# Reading a nanobody interface on a harmonin-like protein, swap by swap

The target is a harmonin-like protein from the locust genus Schistocerca, and the sequence used here may be only one domain of it. Harmonin itself is known as a scaffold protein built around PDZ domains. The binder is a nanobody, a single antibody domain that reaches its target mainly through three loops, CDR1 to CDR3. Every structure and every outcome below is computed; nothing has been measured in the laboratory.

Target sequence: MRCVVQVDVVLLMDAADRRFGFSVAGGQDDGASARVDHVQPGSPADKADLEVGDEILEVNGRSLEDASHTEVISHIHQCIRSRTICLRVKRRSGNRLGE

Starting nanobody sequence: QVQLVESGGGLVQAGGSLRLSCAVSGRTENIVMAGWFRQAPGKEREFVATILWSSGKALYADSVKGRFTISRDTAKNMVFLQMNSLKIEDTALYYCAVNLRVKGGSLPPGDDNQYWGQGTQVTVSS

Residue numbers simply count along each chain as shown, not by an antibody numbering scheme.

The site on the target combines three surfaces. Strands supply a largely nonpolar patch, V10, L11, L12 and C86, with the charged residues D8, E58 and R88 close by. A loop from N60 to S63 offers polar groups and exposed backbone. A helix adds E71, S74, H75 and Q78.

In the starting model, binder residues V32 and M33 (CDR1) rest against target C86, while L52 and L59 (CDR2) cover the strand patch. In CDR3, R101 pairs with target E58, V102 forms a backbone-to-backbone hydrogen bond with G61, and L107 lies against R62. This is the first working design, and each variant is compared with the best design so far.

## 1. G to N at position 110

This CDR3 swap scores level with the working design and is expected to leave affinity about where it was. The original glycine uses its backbone to hydrogen-bond target Q78. In the variant that bond is gone, and N110 only grazes R62. Nearby, the side chain of binder N113 gains a hydrogen bond to the backbone of target N60. One bond lost and one gained may roughly cancel. The working design is unchanged.

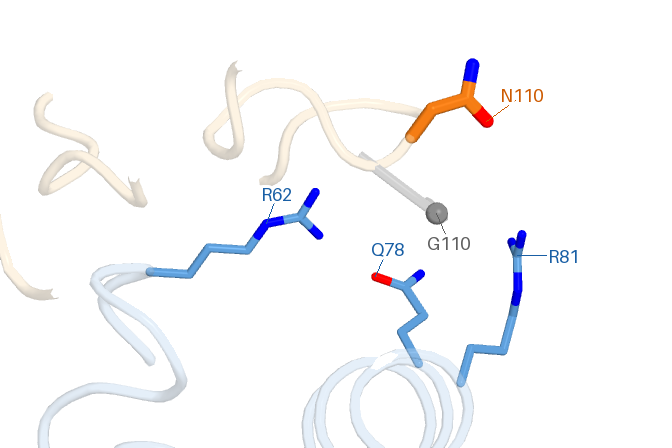
Close-up of G to N at position 110, with the old side chain in gray, the new one in orange and target residues R62, Q78 and R81 in blue. Throughout, dashed lines are the polar contacts of just the one model drawn; a bond that most other predictions lack is treated as absent in the text.

## 2. L to P at position 107, P to Y at position 108, Q to L at position 114

Together, these three CDR3 swaps score above the working design and are expected to enhance affinity. L107 lies against target R62; its replacement, P107, sits against E71 and S74 on the helix. Y108 finds no lasting partner, where P108 had lightly touched R62. Position 114 brushes S82 before and after. N113 also gains a side-chain hydrogen bond to the backbone of N60. The shift toward the helix may help, but the swaps arrive together, so none can claim the gain. All three are carried forward.

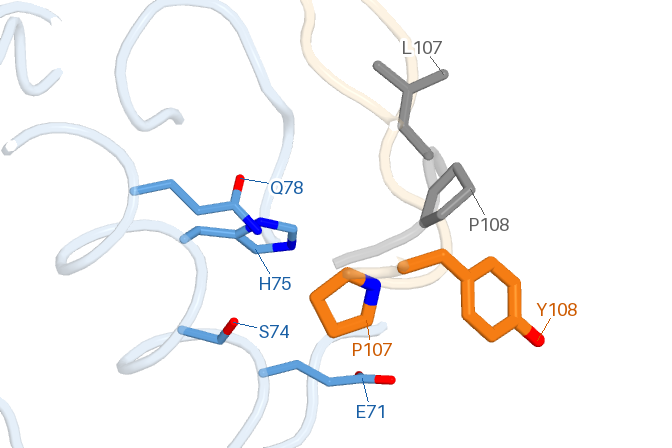
Close-up of L to P at position 107 and P to Y at position 108, with the old binder laid onto the new pose and target residues E71, S74, H75 and Q78 drawn.

## 3. L to E at position 59

Placing glutamate at this CDR2 position scores far below the working design, and is expected to reduce affinity severely. L59 covers target V10, L11 and L12, a wholly nonpolar trio. For the variant, the prediction offers no dependable placement, so there are no new contacts to read. The likely reason is charge: glutamate brings a negative group to a surface that can offer it little in return. L59 stays.

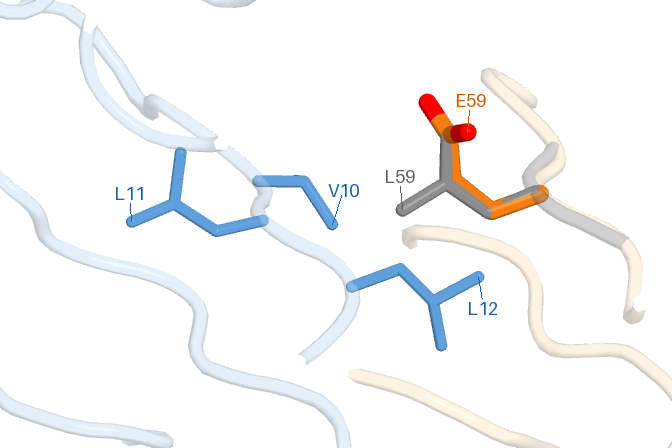
Close-up of L to E at position 59, with the variant laid onto the earlier design's pose and target residues V10, L11 and L12 drawn.

## 4. G to R at position 105

The variant with arginine here, in the middle of CDR3, scores about even with the working design, so no real change in affinity is expected. G105 makes only slight contact with target H75. R105 reaches much further, lying against D66 and forming a salt bridge with E71. Those look like useful additions, yet the score does not move, and the contacts do not explain why. The glycine is kept.

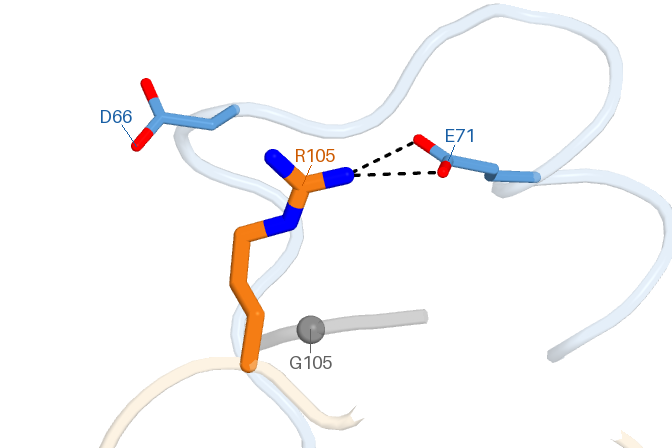
Close-up of G to R at position 105, with target residues D66 and E71 drawn.

## 5. R to P at position 101

This swap near the start of CDR3 scores far below the working design and is expected to reduce affinity sharply. R101 forms a salt bridge with target E58 and rests against E58 and G61, despite having the like-charged R88 close by. The variant's modelled pose cannot be trusted, so its contacts go unread. Proline is uncharged and cannot replace the pairing with E58, which probably accounts for much of the loss. R101 remains.

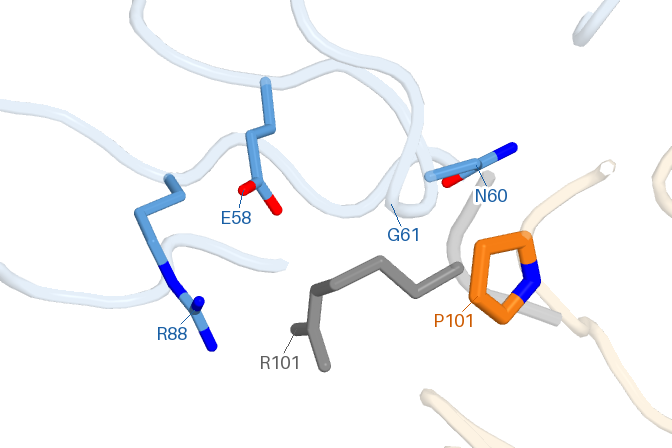
Close-up of R to P at position 101, with target residues E58, N60, G61 and R88 drawn.

## 6. L to M at position 52, N to K at position 99, G to L at position 104

This trio, one swap in CDR2 and two in CDR3, scores far below the working design; affinity is expected to fall heavily. Beforehand, L52 rests on target D8, V10 and C86, N99 sits against N60, and G104 lightly touches R62 and S63. Afterward, no reliable arrangement emerges. Methionine is nonpolar like leucine, so the larger changes at 99 and 104 may matter more, but nothing here separates the three. None is kept.

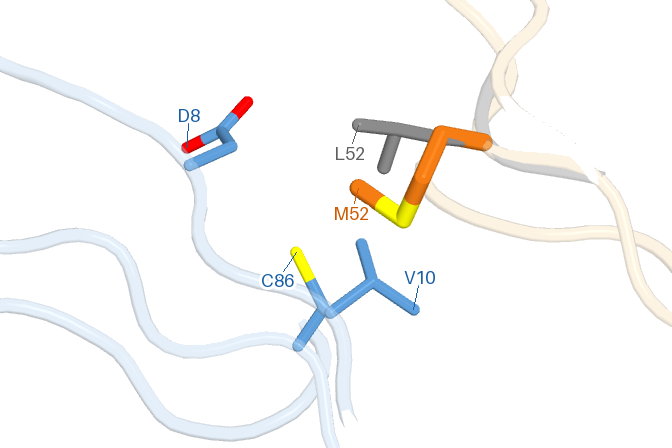
Close-up of L to M at position 52, with the variant laid onto the earlier design's pose and target residues D8, V10 and C86 drawn.

## 7. V to Q at position 32

Glutamine at this CDR1 position scores far below the working design, with a large loss of affinity expected. In the current model V32 sits against target G61, having rested on C86 in the starting one. The variant yields no pose clear enough to show where Q32 goes. Glutamine is longer and more polar than valine, and either difference could disturb a snug nonpolar contact. The working design keeps its valine.

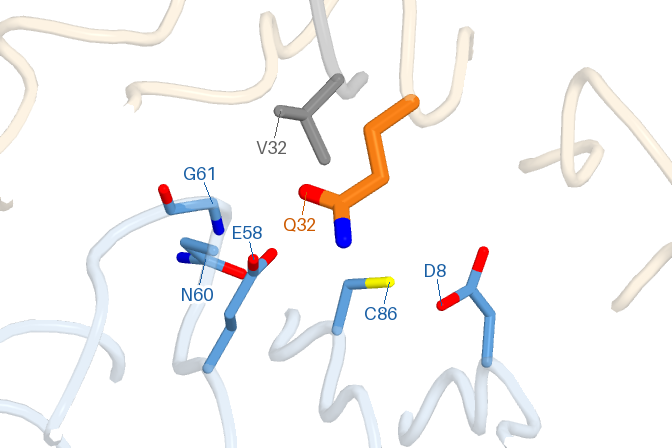
Close-up of V to Q at position 32, with target residues D8, E58, N60, G61 and C86 drawn.

## 8. S to D at position 54

Aspartate at this CDR2 position scores level with the working design, and predicted affinity is essentially unchanged. S54 makes slight contact with target D8; D54 forms a salt bridge with R88 instead. Elsewhere, binder M33 comes to rest on N60, and binder E44 forms a salt bridge with R83. The new negative charge suits R88 but not the neighboring D8, which may be why these additions bring no net gain. S54 is retained.

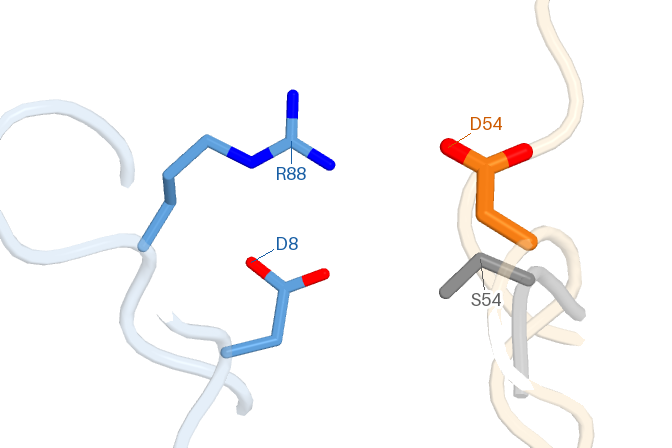
Close-up of S to D at position 54, with target residues D8 and R88 drawn.

## 9. V to T at position 32

The threonine variant scores far below the working design and is expected to reduce affinity greatly. V32 again starts out against target G61, and again the replacement has no position that can be relied on. Threonine is nearly the same size as valine but carries a hydroxyl group. Since so small a change is predicted to cost so much, polarity is the likelier problem here. V32 stays.

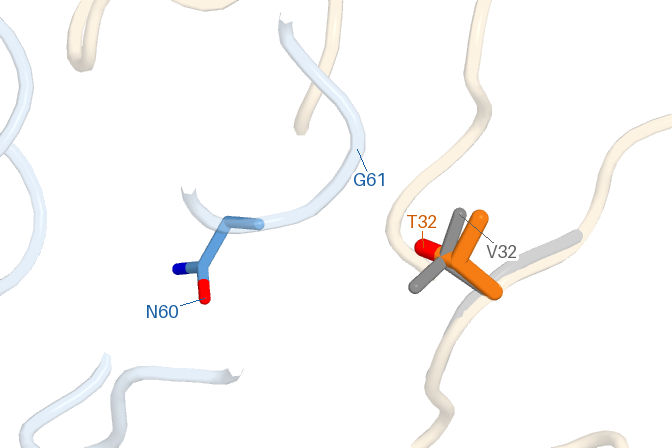
Close-up of V to T at position 32, with the variant laid onto the earlier design's pose and target residues N60 and G61 drawn.

## 10. L to T at position 52, S to D at position 54, V to P at position 102

Combined, these swaps score far below the working design, and a steep drop in affinity is expected. L52 covers target D8, V10 and C86, S54 grazes D8, and V102 pairs backbone to backbone with G61 and S63 while resting on R62. The variant gives no trustworthy contacts at any of the three. Proline is poorly suited to backbone pairing, so position 102 is a plausible weak point, though the group cannot prove it. The working design stands.

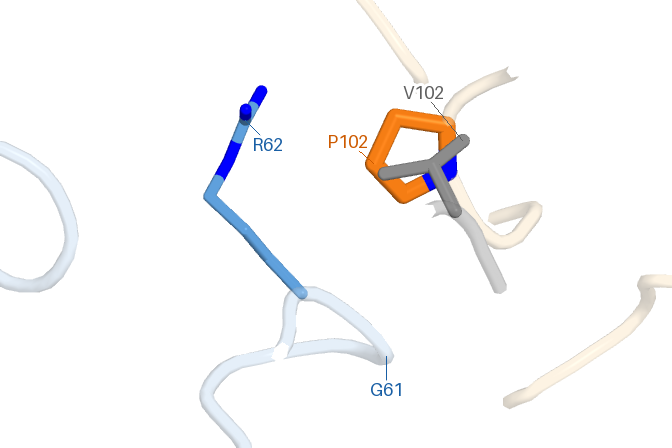
Close-up of V to P at position 102, with target residues G61 and R62 drawn.

## 11. L to Y at position 52, L to V at position 100, G to I at position 104

This set scores far below the working design and is expected to reduce affinity strongly. L52 rests on target D8, V10 and C86, while L100 and G104 make only light contact with the N60 to S63 loop. No settled pose appears for the variant. Tyrosine is much bulkier than leucine and may not fit the same space, but the swaps at 100 and 104 cloud that reading. All three are dropped.

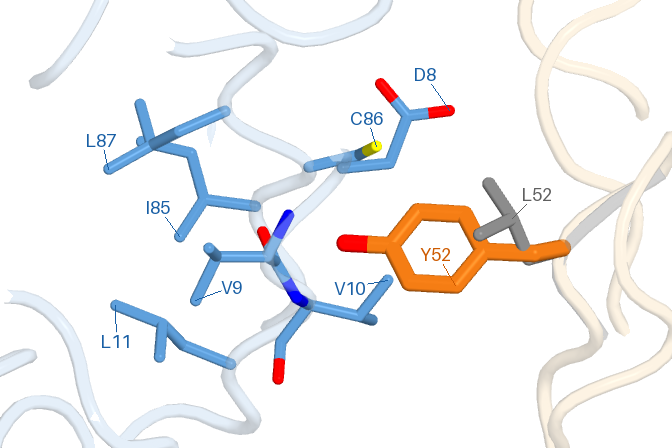
Close-up of L to Y at position 52, with the variant laid onto the earlier design's pose and target residues D8, V9, V10, L11, I85, C86 and L87 drawn.

## 12. L to H at position 52

Made alone, histidine at position 52 scores above the working design and is expected to enhance affinity. L52 lies over target D8, V10 and C86. H52 keeps its contact with D8 and V10, gives up C86, and adds a hydrogen bond to D8. Binder M33 also comes to rest on V10. A polar ring that can bond D8 while still covering V10 probably suits this mixed spot better than a purely nonpolar chain. H52 joins the working design.

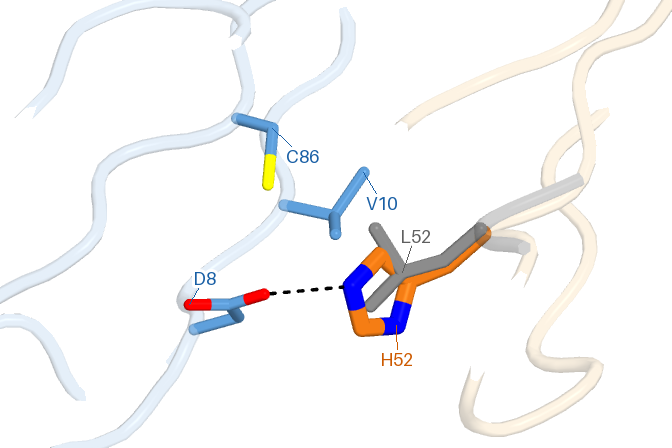
Close-up of L to H at position 52, with target residues D8, V10 and C86 drawn.

## 13. V to S at position 32

Serine here scores far below the working design, with a large loss of affinity expected. V32 now sits against target C86. S32 cannot be placed with any assurance, so only the old contact can be discussed. Serine is both smaller and more polar than valine, and would be expected to cover a nonpolar neighbor less well. The valine is kept.

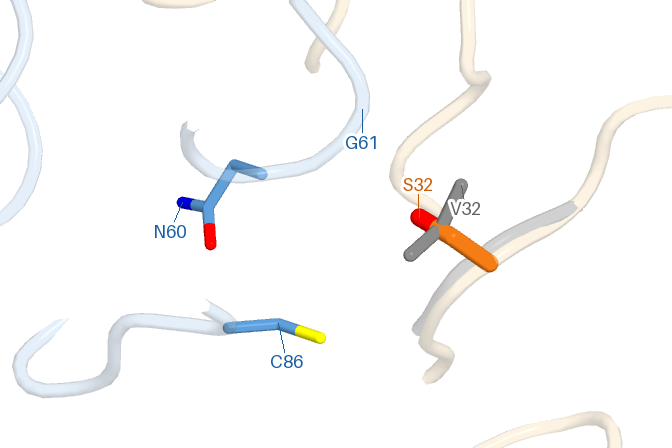
Close-up of V to S at position 32, with the variant laid onto the earlier design's pose and target residues N60, G61 and C86 drawn.

## 14. R to L at position 101, G to S at position 104, G to T at position 105

These three CDR3 swaps score far below the working design and are expected to reduce affinity markedly. R101 holds its salt bridge with target E58 and rests on G61; the two glycines only skim R62, S63 and H75. The variant's interface is too uncertain to interpret. Leucine has length but no charge to offer E58, a likely contributor, although the other two swaps may share the blame. The working design does not change.

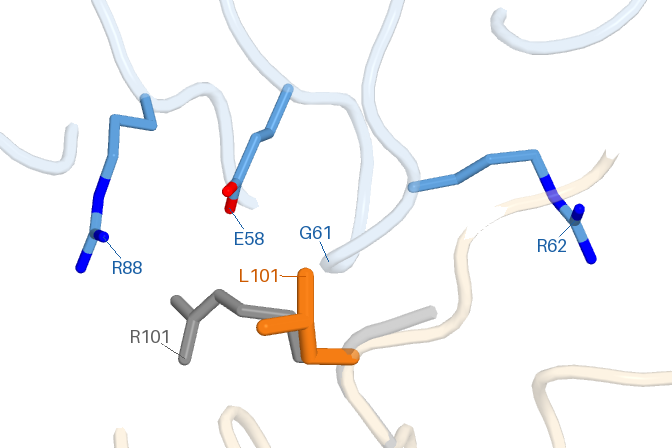
Close-up of R to L at position 101, with the variant laid onto the earlier design's pose and target residues E58, G61, R62 and R88 drawn.

## 15. V to L at position 102, G to S at position 104, G to F at position 105

This group scores below the working design, a plain loss rather than a collapse, and is expected to reduce affinity. L102 keeps both the backbone pairing with target G61 and the contact with R62. S104 loses its light touches, while F105 moves onto A67. Binder Y108 gains a backbone hydrogen bond to R62 and P109 rests on Q78, but the salt bridge between binder D111 and R62 disappears. That lost charge pairing may outweigh the gains; which swap causes it is unclear. None is adopted.

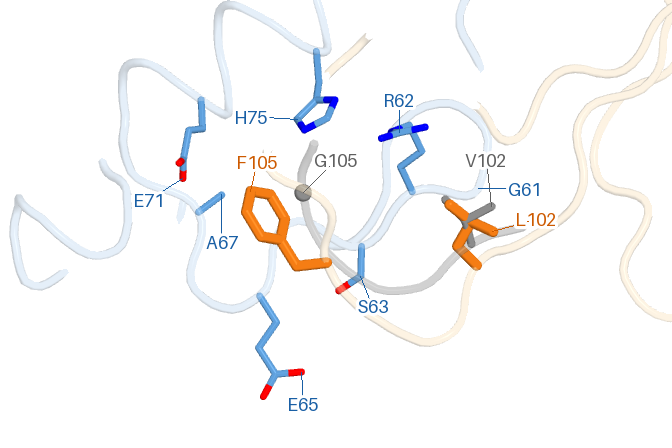
Close-up of V to L at position 102 and G to F at position 105, with target residues G61, R62, S63, E65, A67, E71 and H75 drawn.

## 16. L to K at position 114

Lysine at this late CDR3 position scores far above the working design and is expected to enhance affinity substantially. L114 barely meets target S82; K114 lightly touches N60, S82 and T84. The bigger differences lie elsewhere. N99 bonds the backbone of N60 through its side chain, G105 bonds H75 through its backbone, and S106 bonds E71. In exchange, M33 leaves V10, L59 leaves L11 and R101 leaves G61. Lysine may simply suit these polar neighbors better than leucine, but its own slight contacts do not fully explain so large a gain. K114 is carried forward.

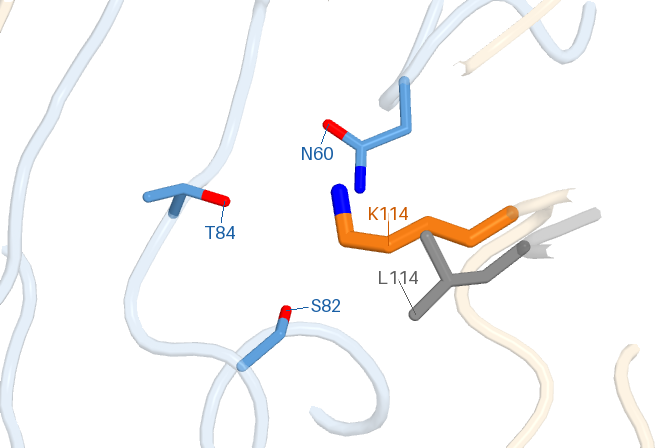
Close-up of L to K at position 114, with target residues N60, S82 and T84 drawn.

## 17. Y to D at position 108

Exchanging tyrosine for aspartate scores about the same as the working design, and no clear shift in affinity is expected. Y108 has only a glancing contact with target Q78, and D108 has the same. A side chain that touches so little can plausibly change a great deal without consequence. Y108 is kept.

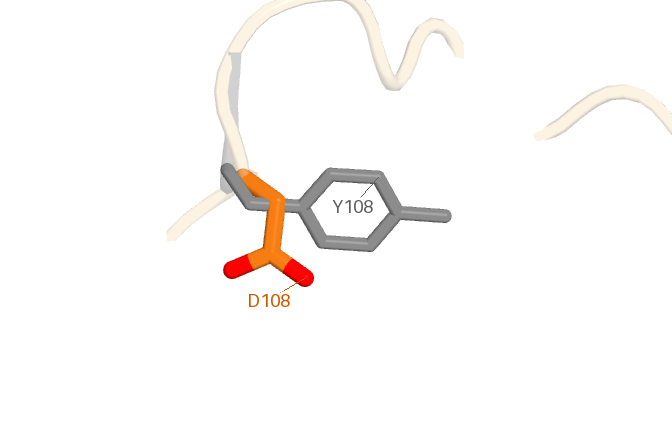
Close-up of Y to D at position 108, where no target residue is close enough to be drawn.

## 18. M to T at position 33

This CDR1 swap scores far below the working design and is expected to reduce affinity heavily. Both M33 and T33 rest on target C86, so that contact survives. Around it, binder T50 leaves T84, N99 loses its hydrogen bond to the backbone of N60, and P107 no longer meets Q78. Threonine is shorter and more polar than methionine, and probably fills this nonpolar spot less well. M33 stays.

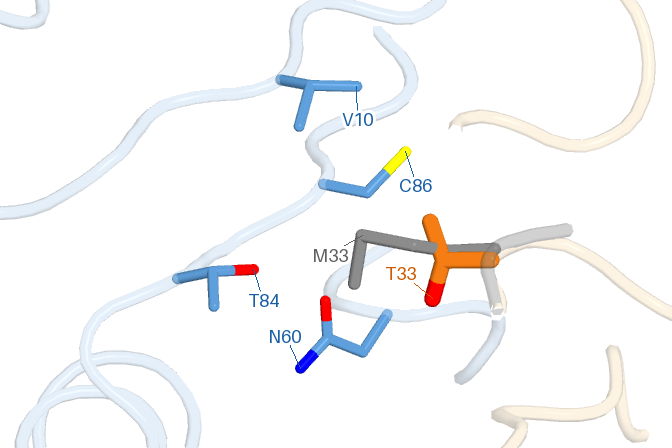
Close-up of M to T at position 33, with target residues V10, N60, T84 and C86 drawn.

## The final design

The best design overall is the one that took lysine at position 114. It differs from the start by H52, P107, Y108 and K114, scores far above it, and has a confidently predicted interface.

Final nanobody sequence: QVQLVESGGGLVQAGGSLRLSCAVSGRTENIVMAGWFRQAPGKEREFVATIHWSSGKALYADSVKGRFTISRDTAKNMVFLQMNSLKIEDTALYYCAVNLRVKGGSPYPGDDNKYWGQGTQVTVSS

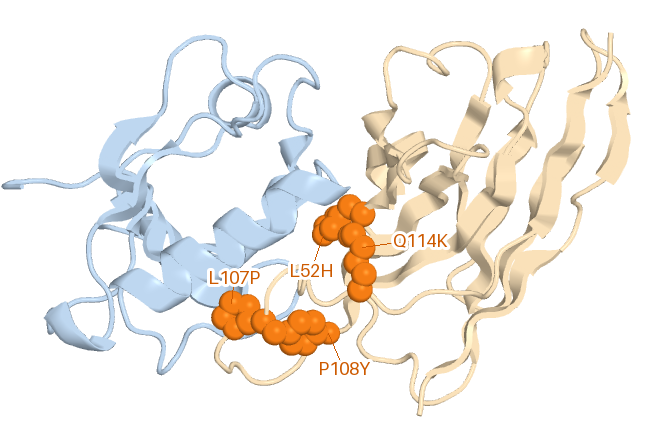
The whole final complex, with the target in pale blue, the binder in pale orange and the side chains that differ from the start shown as orange spheres.

## What this target wants from a binder

The predictions favor a nonpolar core against the target's strands. Position 32 wants valine: glutamine, threonine and serine all fail there, so polar replacements are best avoided. Position 33 favors methionine over threonine, even though threonine still reaches C86. Position 59 favors leucine over V10 and L12, and a negative charge there is predicted to be very costly.

At the edge of that core, position 52 favors histidine, which can cover V10 and hydrogen-bond D8. Methionine, threonine and tyrosine were tried there only alongside other swaps, so their own effects remain open.

Position 101 wants a positive charge for E58. Proline alone loses heavily, and leucine does so in company. At 102, valine's backbone pairing with the G61 to S63 loop looks worth protecting, although both alternatives came in groups.

The rest of CDR3 appears to work through polar contacts: N99 and N113 with the backbone of N60, S106 with E71, and D111 with R62. Lysine at 114 is strongly favored over leucine, though it was never compared directly with the original glutamine. Proline at 107 belongs to a successful group, so its own share is unknown.

Other positions look more forgiving. Aspartate at 54 or 108, arginine at 105 and asparagine at 110 each leave the score about level. Even a new salt bridge, as at 54 and 105, is no guarantee of a predicted gain. The safer course is to keep the nonpolar core and the E58 pairing intact, and to look for improvement in the polar contacts around them.